# Designing a minibinder against a Fusibacter cysteine hydrolase

Target, a cysteine hydrolase from Fusibacter (possibly a single domain): MDALVVVDMQKGIFNKKHIRVYDDEVLISRINHMIDKCHLLGIPVIFLRYTGSYVLTPGTENWDIINELHFEENDVLIDKYCSDAFEAEAFVQALNELGIRHVYISGVFSHGCVQATVMGAVHKRYDVSLIEDAHSNLAPQANRIIDSVNSRMKKLGVSLLTTSDFIEYVKNT

Starting minibinder: DDNDEAAKVFKEVVEEFRVALEMAANPDDYREEIESLLEELESVATEYGVDEDEYEELVDEVLRELRK

This is the structural model for those sequences.
């Protein structure tokens, strides 16, 4: 069974005026398109929420998922404290309870929690795909970092799909 | 004044970037982002005319915080 995983799309990351997520509007639009299709087809959507000590702390506005995403009450929301989501017992438990064998990873940051979670899936022997055009980061050369992460994951045997590939795939399954 | 506003913007930039570093498993993996932060801080300092001594103190503070 498949699940769309949306990594760390939190207000404290996206409400900045000086340092912004590269291509943030396009990223949000692509993730929403995938979320909407998953909702239509009954495919689980799992939102990951990073919990830190200062900016991304529970009970603060910064910690919440951004309002622009089509997050719904029935979607799965998992709090994590490490970059690799597979270190969160609640995430692994949710995957097992839902019978998920293939995770499709999107969100932020490309070379941080996104990359770490893709590698966590590989190490835990889950089937994993990276949505190659639906992850981003803050660096001034963000598109080079996106390309580098995509190339590295591909070399490690991780399946790569675009947002359009994902939409077409789930529509036909 | 310009120095007070520069210090305020400096702090905002640092706090905005701190999110990425909080999420890092290893700060060395974020070396390019740290370098970018320092370039942004230099740009802010230049824009607001922050003197060299104040700039160096602010950078030192940032680097100390990032190593915690």
């Amino acid at each position: 069974m498949d699940a769309l995983v949306v990594v760390d799309m939190q207000k404290g990351i996206f409400n900045k005026k000086h340092i912004r997520v590269y291509d943030d509007e396009v990223l949000i639009s692509r993730i929403n398109h995938m979320i909407d299709k998953c909702h239509l087809l009954g495919i689980p959507v799992i939102f990951l929420r990073y919990t830190g000590s200062y900016v991304l702390t529970p009970g603060t506005e910064n910690w919440d998922i951004i309002n622009e995403l089509h997050f719904e009450e029935n979607d799965v929301l998992i709090d994590k404290y490490c970059s690799d989501a597979f270190e969160a017992e609640a995430f692994v438990q949710a995957l097992n309870e839902l019978g998920i064998r293939h995770v499709y990873i999107s969100g932020v940051f490309s070379h941080g929690c996104v990359q770490a979670t893709v590698m966590g899936a590989v190490h835990k022997r889950y089937d994993v795909s990276l949505i190659e055009d639906a992850h981003s980061n803050l660096a001034p050369q963000a598109n080079r970092i996106i390309d580098s992460v995509n190339s590295r994951m591909k070399k490690l045997g991780v399946s790569l799909l675009t947002t359009s590939d994902f939409i077409e795939y789930v529509k036909n399954t | 004044d310009d120095n007070d506003e520069a210090a305020k913007v400096f702090k905002e930039v640092v706090e905005e970037f701190r999110v990425a570093l909080e999420m890092a498993a290893n700060p060395d993996d974020y070396r390019e982002e740290i370098e970018s932060l320092l370039e942004e801080l230099e740009s802010v300092a230049t824009e607001y005319g922050v003197d060299e001594d104040e700039y160096e103190e602010l950078v030192d503070e940032v680097l100390r915080e990032l190593r915690k």

Every structure and change in binding described here is a computed prediction, not a measurement.

## 1. Glu22Pro and Glu33Val

Together, Glu22Pro in binder helix 1 and Glu33Val in helix 2 are predicted to improve binding. The starting design has no reliable placement on the target. In the mutant, Val33 packs against target His111, while Pro22 only grazes target Tyr50. A nonpolar side chain may suit the histidine ring better than a carboxylate, although neither mutation is tested alone. This mutant becomes the template, the best design so far, on which the next mutant is built and with which it is compared.

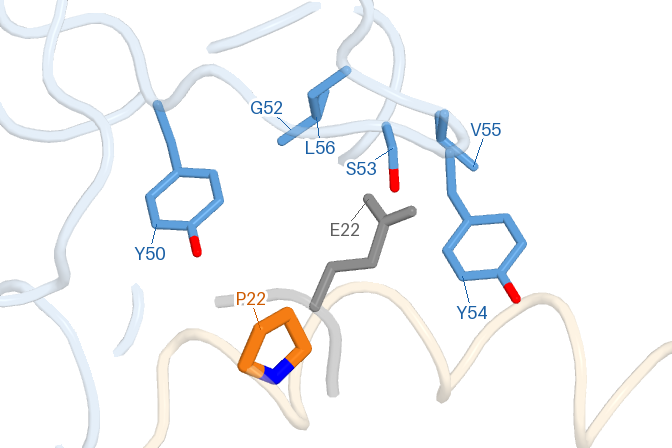
Glu22Pro near target Tyr50 and residues Gly52 to Leu56, with the old side chain gray, the new one orange and the target's residues blue. These views use one predicted model apiece and draw its polar contacts as dashes; the text counts only contacts that most of the models share.

## 2. Glu32Asp and Glu40Gln

The helix 2 mutations Glu32Asp and Glu40Gln leave predicted binding essentially unchanged. Glu32 forms a salt bridge with target Arg144 and packs on Ile145, whereas the shorter Asp32 merely brushes Ile145 and His111. Gln40 keeps the glutamate's contact with target Ile19 and adds Pro140. Either the salt bridge contributes little or the new packing offsets its loss. The template is retained.

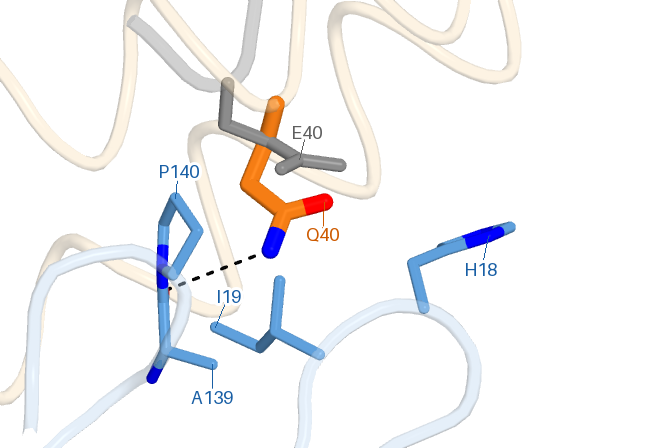
Glu40Gln beside target His18, Ile19, Ala139 and Pro140.

## 3. Glu16Arg and Glu32Asp

Combining Glu16Arg with Glu32Asp is predicted to impair binding severely. The mutant has no dependable pose and is discarded. In the template, Glu16 of helix 1 lies against a target loop and hydrogen-bonds to the backbone of Lys17, His18 and Ile19. Backbone NH groups suit a carboxylate, but arginine cannot accept their hydrogen bonds and would bring positive charge toward target Lys16 and Lys17. Since mutant 2 tolerates Asp32, Arg16 is the likelier cause.

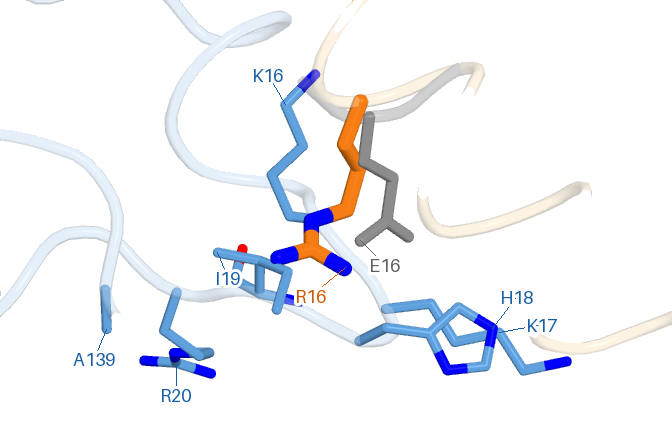
Glu16Arg, laid onto the template's pose, beside target residues Lys16 to Arg20.

## 4. Glu12Met, Phe17Tyr and Ala25Val

A large loss of binding is predicted for Glu12Met, Phe17Tyr and Ala25Val together. No clear pose remains, and the template stands. Methionine cannot reproduce Glu12's salt bridge with target Lys17, and is a poor substitute in its hydrogen bond to His18. Tyrosine adds a hydroxyl to the ring that packs on target Ile19. Ala25, in the loop between the binder's helices, makes a backbone-to-backbone hydrogen bond with target His111 and rests on Gly112, where a branched valine may not fit. The three effects cannot be separated.

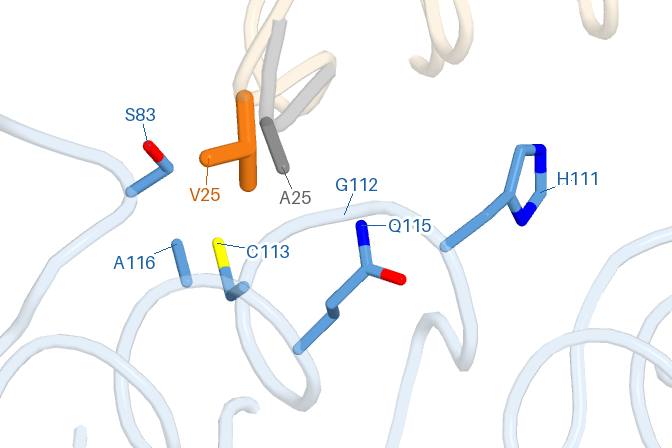
Ala25Val, laid onto the template's pose, near target Ser83, His111, Gly112, Gln115 and Ala116.

## 5. Phe17Leu and Val19Tyr

Phe17Leu and Val19Tyr, both in helix 1, are predicted to impair binding greatly. In the template, Phe17 packs on target Ile19, and Val19 sits against target Leu56 and Phe109. Leucine may cover the first surface less well, while tyrosine may be too large for the second. The mutant cannot be placed reliably enough to tell, and it is dropped.

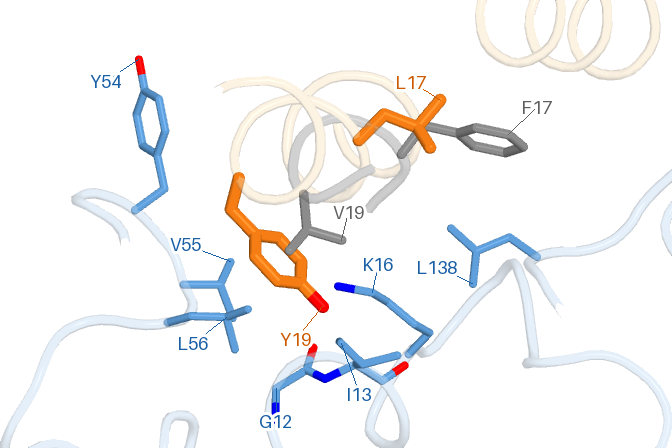
Val19Tyr and Phe17Leu, laid onto the template's pose, near target Ile13, Lys16, Tyr54, Leu56 and Leu138.

## 6. Ala25Arg and Glu40Gln

With Ala25Arg and Glu40Gln, predicted binding falls sharply. The pose becomes uncertain, and the template is kept. Gln40, at the contact with target Ile19, is tolerated in mutant 2, so suspicion falls on Arg25. Its long side chain probably finds no room where alanine lies against target Gly112, and displacing the loop would break the backbone hydrogen bond to His111.

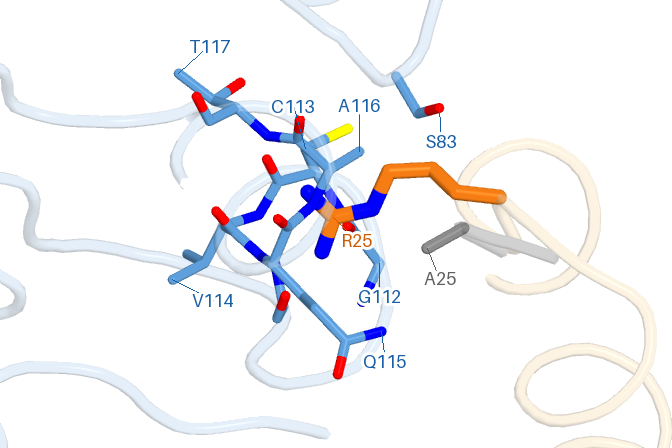
Ala25Arg, laid onto the template's pose, near target Ser83, Phe109 and residues Gly112 to Thr117.

## 7. Glu16Asp, Asn26Gln and Val33Ile

The combination of Glu16Asp, Asn26Gln and Val33Ile is predicted to improve binding. Asp16 preserves the hydrogen bonds to the backbone of target Lys17, His18 and Ile19, with its side-chain packing shifting from His18 to Ile19. Gln26, like the asparagine it replaces in the loop, only skims target Gln115. Ile33 offers target His111 a slightly larger nonpolar surface. Elsewhere, binder Ser36 gains packing on target Ala139, and binder Glu39 loses a hydrogen bond to target Gln141. These small shifts do not single out a cause. All three mutations enter the template.

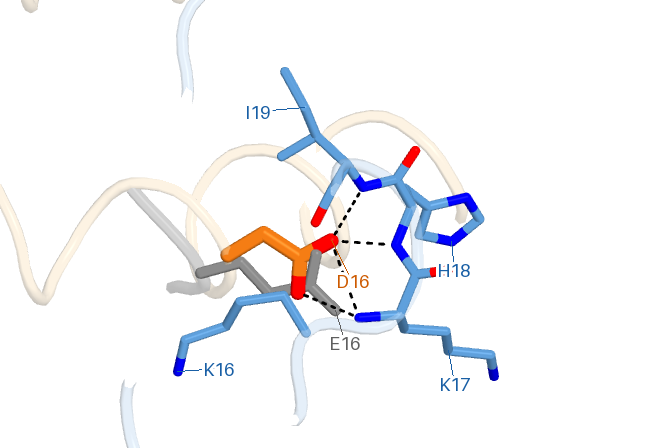
Glu16Asp beside target Lys16, Lys17, His18 and Ile19.

## 8. Ala25Thr

On its own, Ala25Thr is predicted to impair binding. The template's Ala25 nestles against target Gly112, Gln115 and Ala116 while its backbone bonds to His111. Thr25 loses that bond and makes only glancing contact with target Ser83 and Ala116. A new backbone hydrogen bond from binder Met23 to target Ser83 does not make up the difference. Even a small branched side chain appears to push the loop out of its seat, so alanine stays.

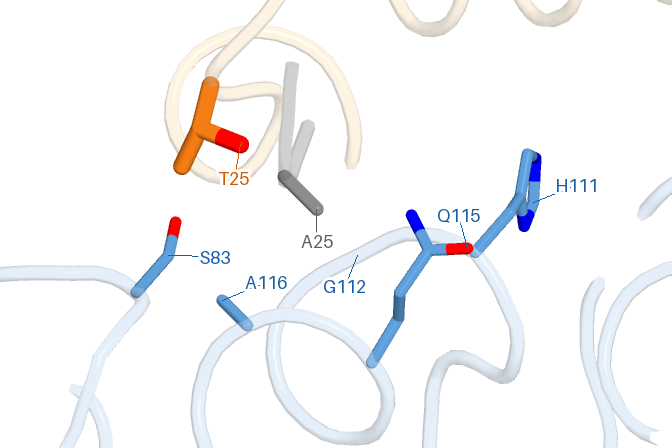
Ala25Thr near target Ser83, His111, Gly112, Gln115 and Ala116.

## 9. Met23Leu and Ala24Ser

Binding is predicted to be badly impaired by Met23Leu with Ala24Ser. No trustworthy pose emerges, and neither mutation is kept. Met23, at the end of helix 1, reaches among target Tyr50, Phe109 and Cys113, and branched leucine may be unable to follow the path of its flexible chain. Ala24 lies lightly against target Ser83, His111 and Gly112. Met23 has more packing to lose, but serine could also disturb the binder's loop.

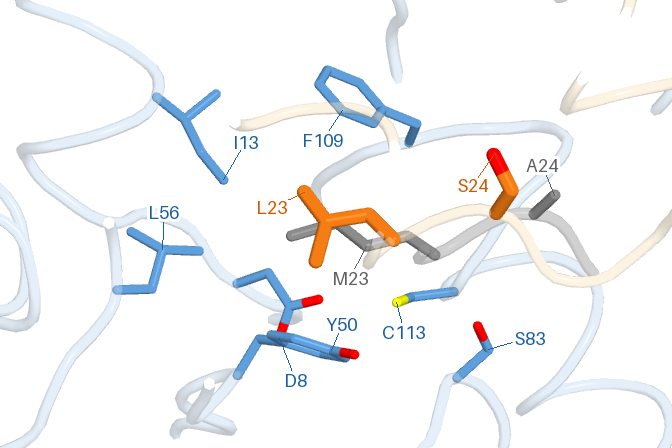
Met23Leu and Ala24Ser near target Asp8, Tyr50, Ser83, Phe109 and Cys113.

## 10. Arg18Trp and Glu40Ser

Arg18Trp and Glu40Ser produce a steep drop in predicted binding. The mutant lacks a settled pose, and the template remains. Arg18 in helix 1 packs on target Tyr54, where a rigid indole might fit poorly. Glu40 only grazes target His18 and Pro140, so serine gives up little contact, though it is less favorable in a helix. The contacts do not explain the size of the loss.

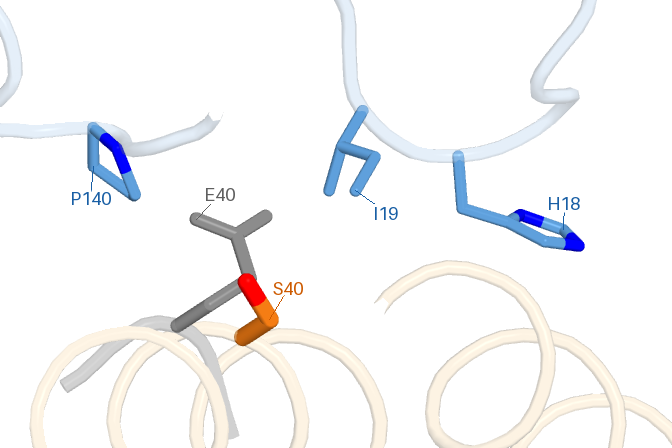
Glu40Ser beside target His18, Ile19 and Pro140.

## 11. Pro22Glu

The reversion Pro22Glu is predicted to make little difference to binding. Where proline scarcely meets target Tyr50, glutamate hydrogen-bonds to Tyr50 and Ser53 and packs on Tyr50, Gly52 and Tyr54. Binder Met23 also gains contacts with target Asp8 and Ser83. The cost of ordering and desolvating a glutamate may cancel these gains. The result suggests that position 33 matters more in mutant 1, although the background now differs. The template keeps Pro22.

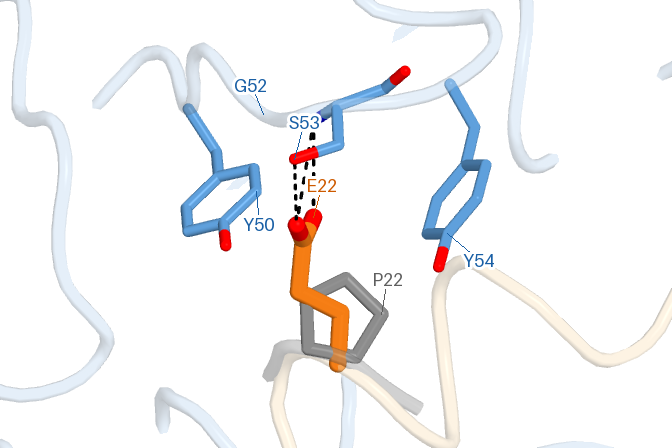
Pro22Glu beside target Tyr50, Gly52, Ser53 and Tyr54.

## 12. Val13Ala and Phe17Leu

Val13Ala paired with Phe17Leu is predicted to impair binding drastically. The mutant has no convincing placement and is set aside. Val13 and Phe17, a turn apart on helix 1, pack on target His18 and Ile19 respectively. Shrinking both probably leaves this loop poorly covered. Leu17 also appears in mutant 5, but is never tested alone.

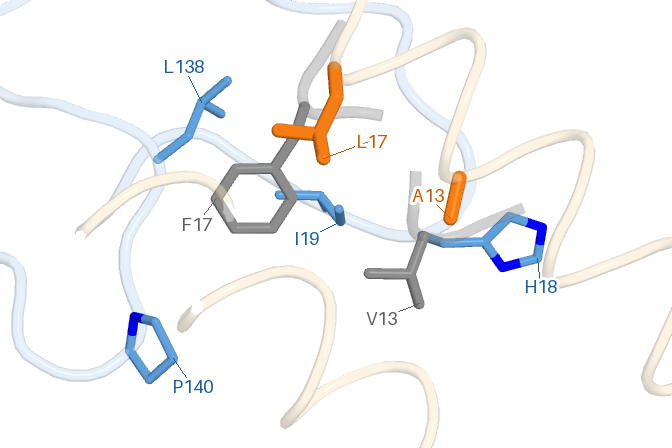
Phe17Leu and Val13Ala near target His18, Ile19, Leu138 and Pro140.

## 13. Phe17Tyr and Glu39Arg

Improved binding is predicted for Phe17Tyr with Glu39Arg. Tyr17 keeps the ring against target Ile19 and adds a hydrogen bond to the backbone of Leu138. Arg39 in helix 2 retains the packing on target Pro140 and hydrogen-bonds to Gln141. Binder Glu32 and Ser36 now bond to target Gln141 too, and Met23 gains a backbone hydrogen bond with target Cys113. Adding polar contacts without sacrificing packing plausibly explains the gain, and both mutations join the template. Tyr17 is therefore unlikely to be the main problem in mutant 4.

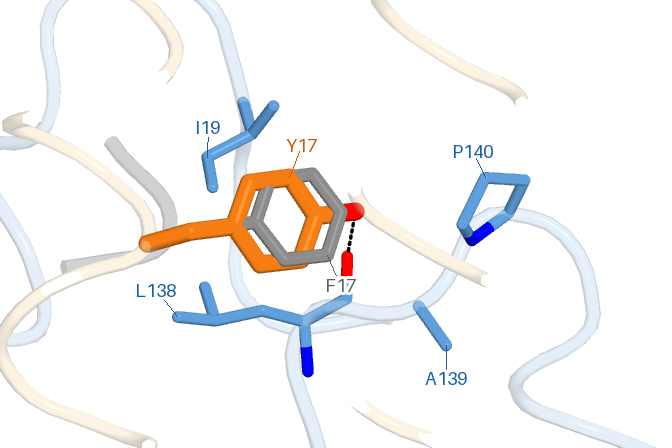
Phe17Tyr beside target Ile19, Leu138, Ala139 and Pro140.

## 14. Glu40His

The single mutation Glu40His is predicted to improve binding. Glu40 packs on target Ile19, whereas His40 packs on target His18, perhaps benefiting from contact between the two rings. Meanwhile, binder Asp16 loses its packing on target Ile19, and Tyr17 loses its hydrogen bond to target Leu138. That bond thus seems dispensable, and the contacts explain the gain only in part. His40 is carried into the template.

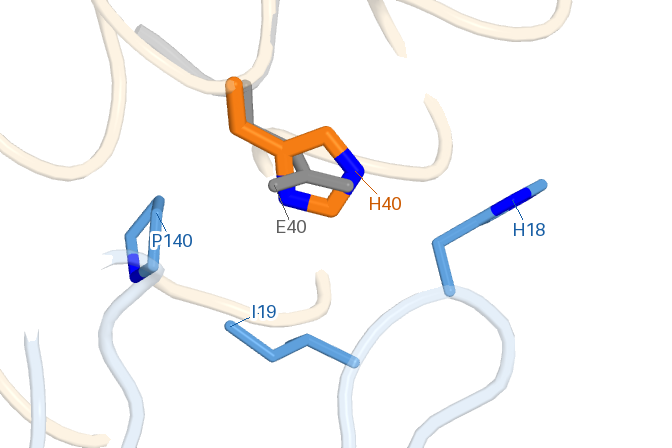
Glu40His beside target His18, Ile19 and Pro140.

## 15. Ala25Leu, Glu32Asp and Arg39Met

Ala25Leu, Glu32Asp and Arg39Met together are predicted to impair binding heavily. The pose is no longer well defined, and the template is unchanged. Leu25 probably crowds target Gly112, Gln115 and Ala116, in keeping with the other enlargements of Ala25. Asp32 may fall short of target Gln141, to which Glu32 now bonds. Met39 would remove a positive charge close to target Arg144, but also forfeit arginine's hydrogen bond to Gln141. Any of the three may contribute.

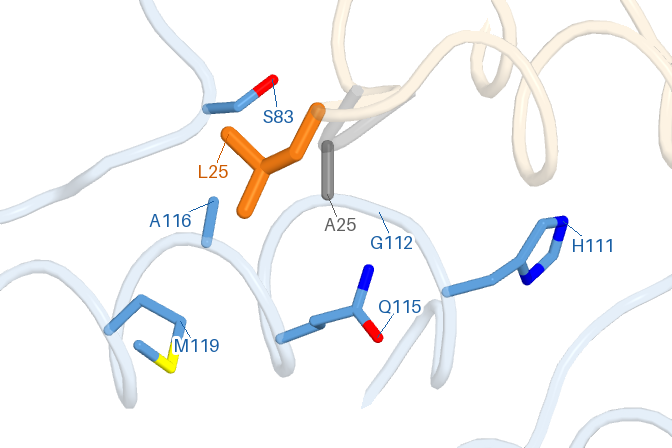
Ala25Leu, laid onto the template's pose, near target His111, Gly112, Gln115, Ala116 and Met119.

## 16. Val13Glu and Tyr17Phe

For Val13Glu with Tyr17Phe, predicted binding is much weaker. The mutant has no assured pose and is not adopted. Phenylalanine packs on target Ile19 in earlier templates, much as tyrosine does here, so Glu13 is the stronger suspect. It puts a charge where valine packs on target His18, close to the binder's own acidic Glu12 and Asp16.

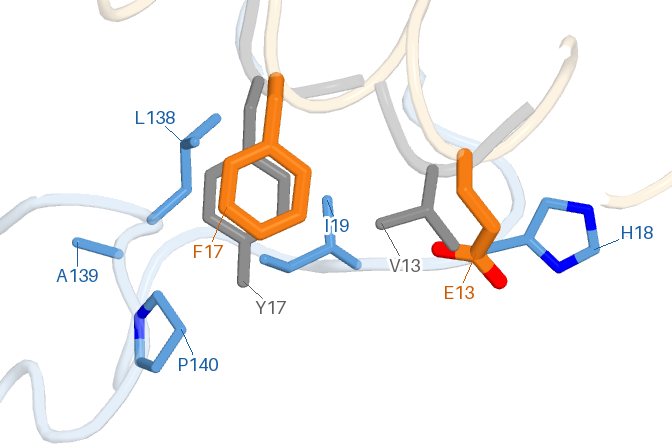
Tyr17Phe and Val13Glu near target His18, Ile19, Leu138, Ala139 and Pro140.

## What the predictions favor

The best design overall is mutant 14, which has a confidently modelled interface and is predicted to bind far better than the start. It carries Glu16Asp, Phe17Tyr, Glu22Pro, Asn26Gln, Glu33Ile, Glu39Arg and Glu40His.

Final sequence: DDNDEAAKVFKEVVEDYRVALPMAAQPDDYREIIESLLRHLESVATEYGVDEDEYEELVDEVLRELRK

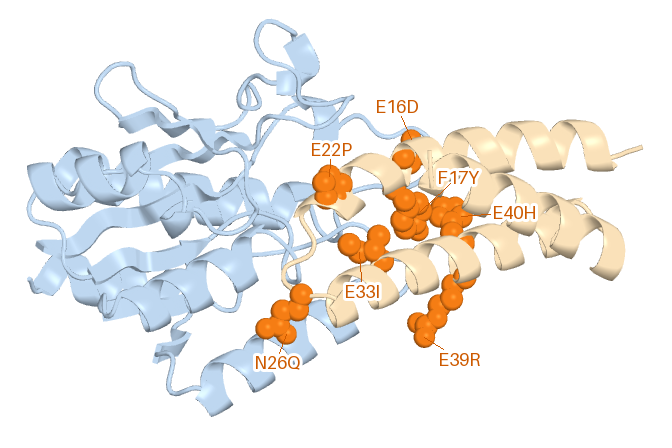
The final complex, with the target pale blue, the binder pale orange and the side chains that differ from the start as orange spheres.

Along the target loop from Lys16 to Ile19, the predictions favor a carboxylate at binder position 16 to engage the backbone, and Glu12 to pair with target Lys17. Binder Val13 and His40 pack on target His18, and an aromatic ring at position 17 covers target Ile19.

Around target Phe109, the favored binder side chains are nonpolar: compact Val19 and Ala20, and flexible Met23, which also reaches target Tyr50 and Cys113. Position 25 appears to need the small size of alanine, so that its backbone can bond to target His111. Position 22 accepts proline or glutamate.

On helix 2, the predictions favor a branched nonpolar residue at position 33 against target His111. Polar contacts surround it, with Asp29 pairing with target Arg152, and Glu32, Ser36 and Arg39 bonding to target Gln141.

The best-supported thing to avoid is a larger side chain at position 25. Combined mutations also argue, less directly, against positive charge at 16, a smaller or charged residue at 13, leucine at 17 or 23, and a bulky ring at 19.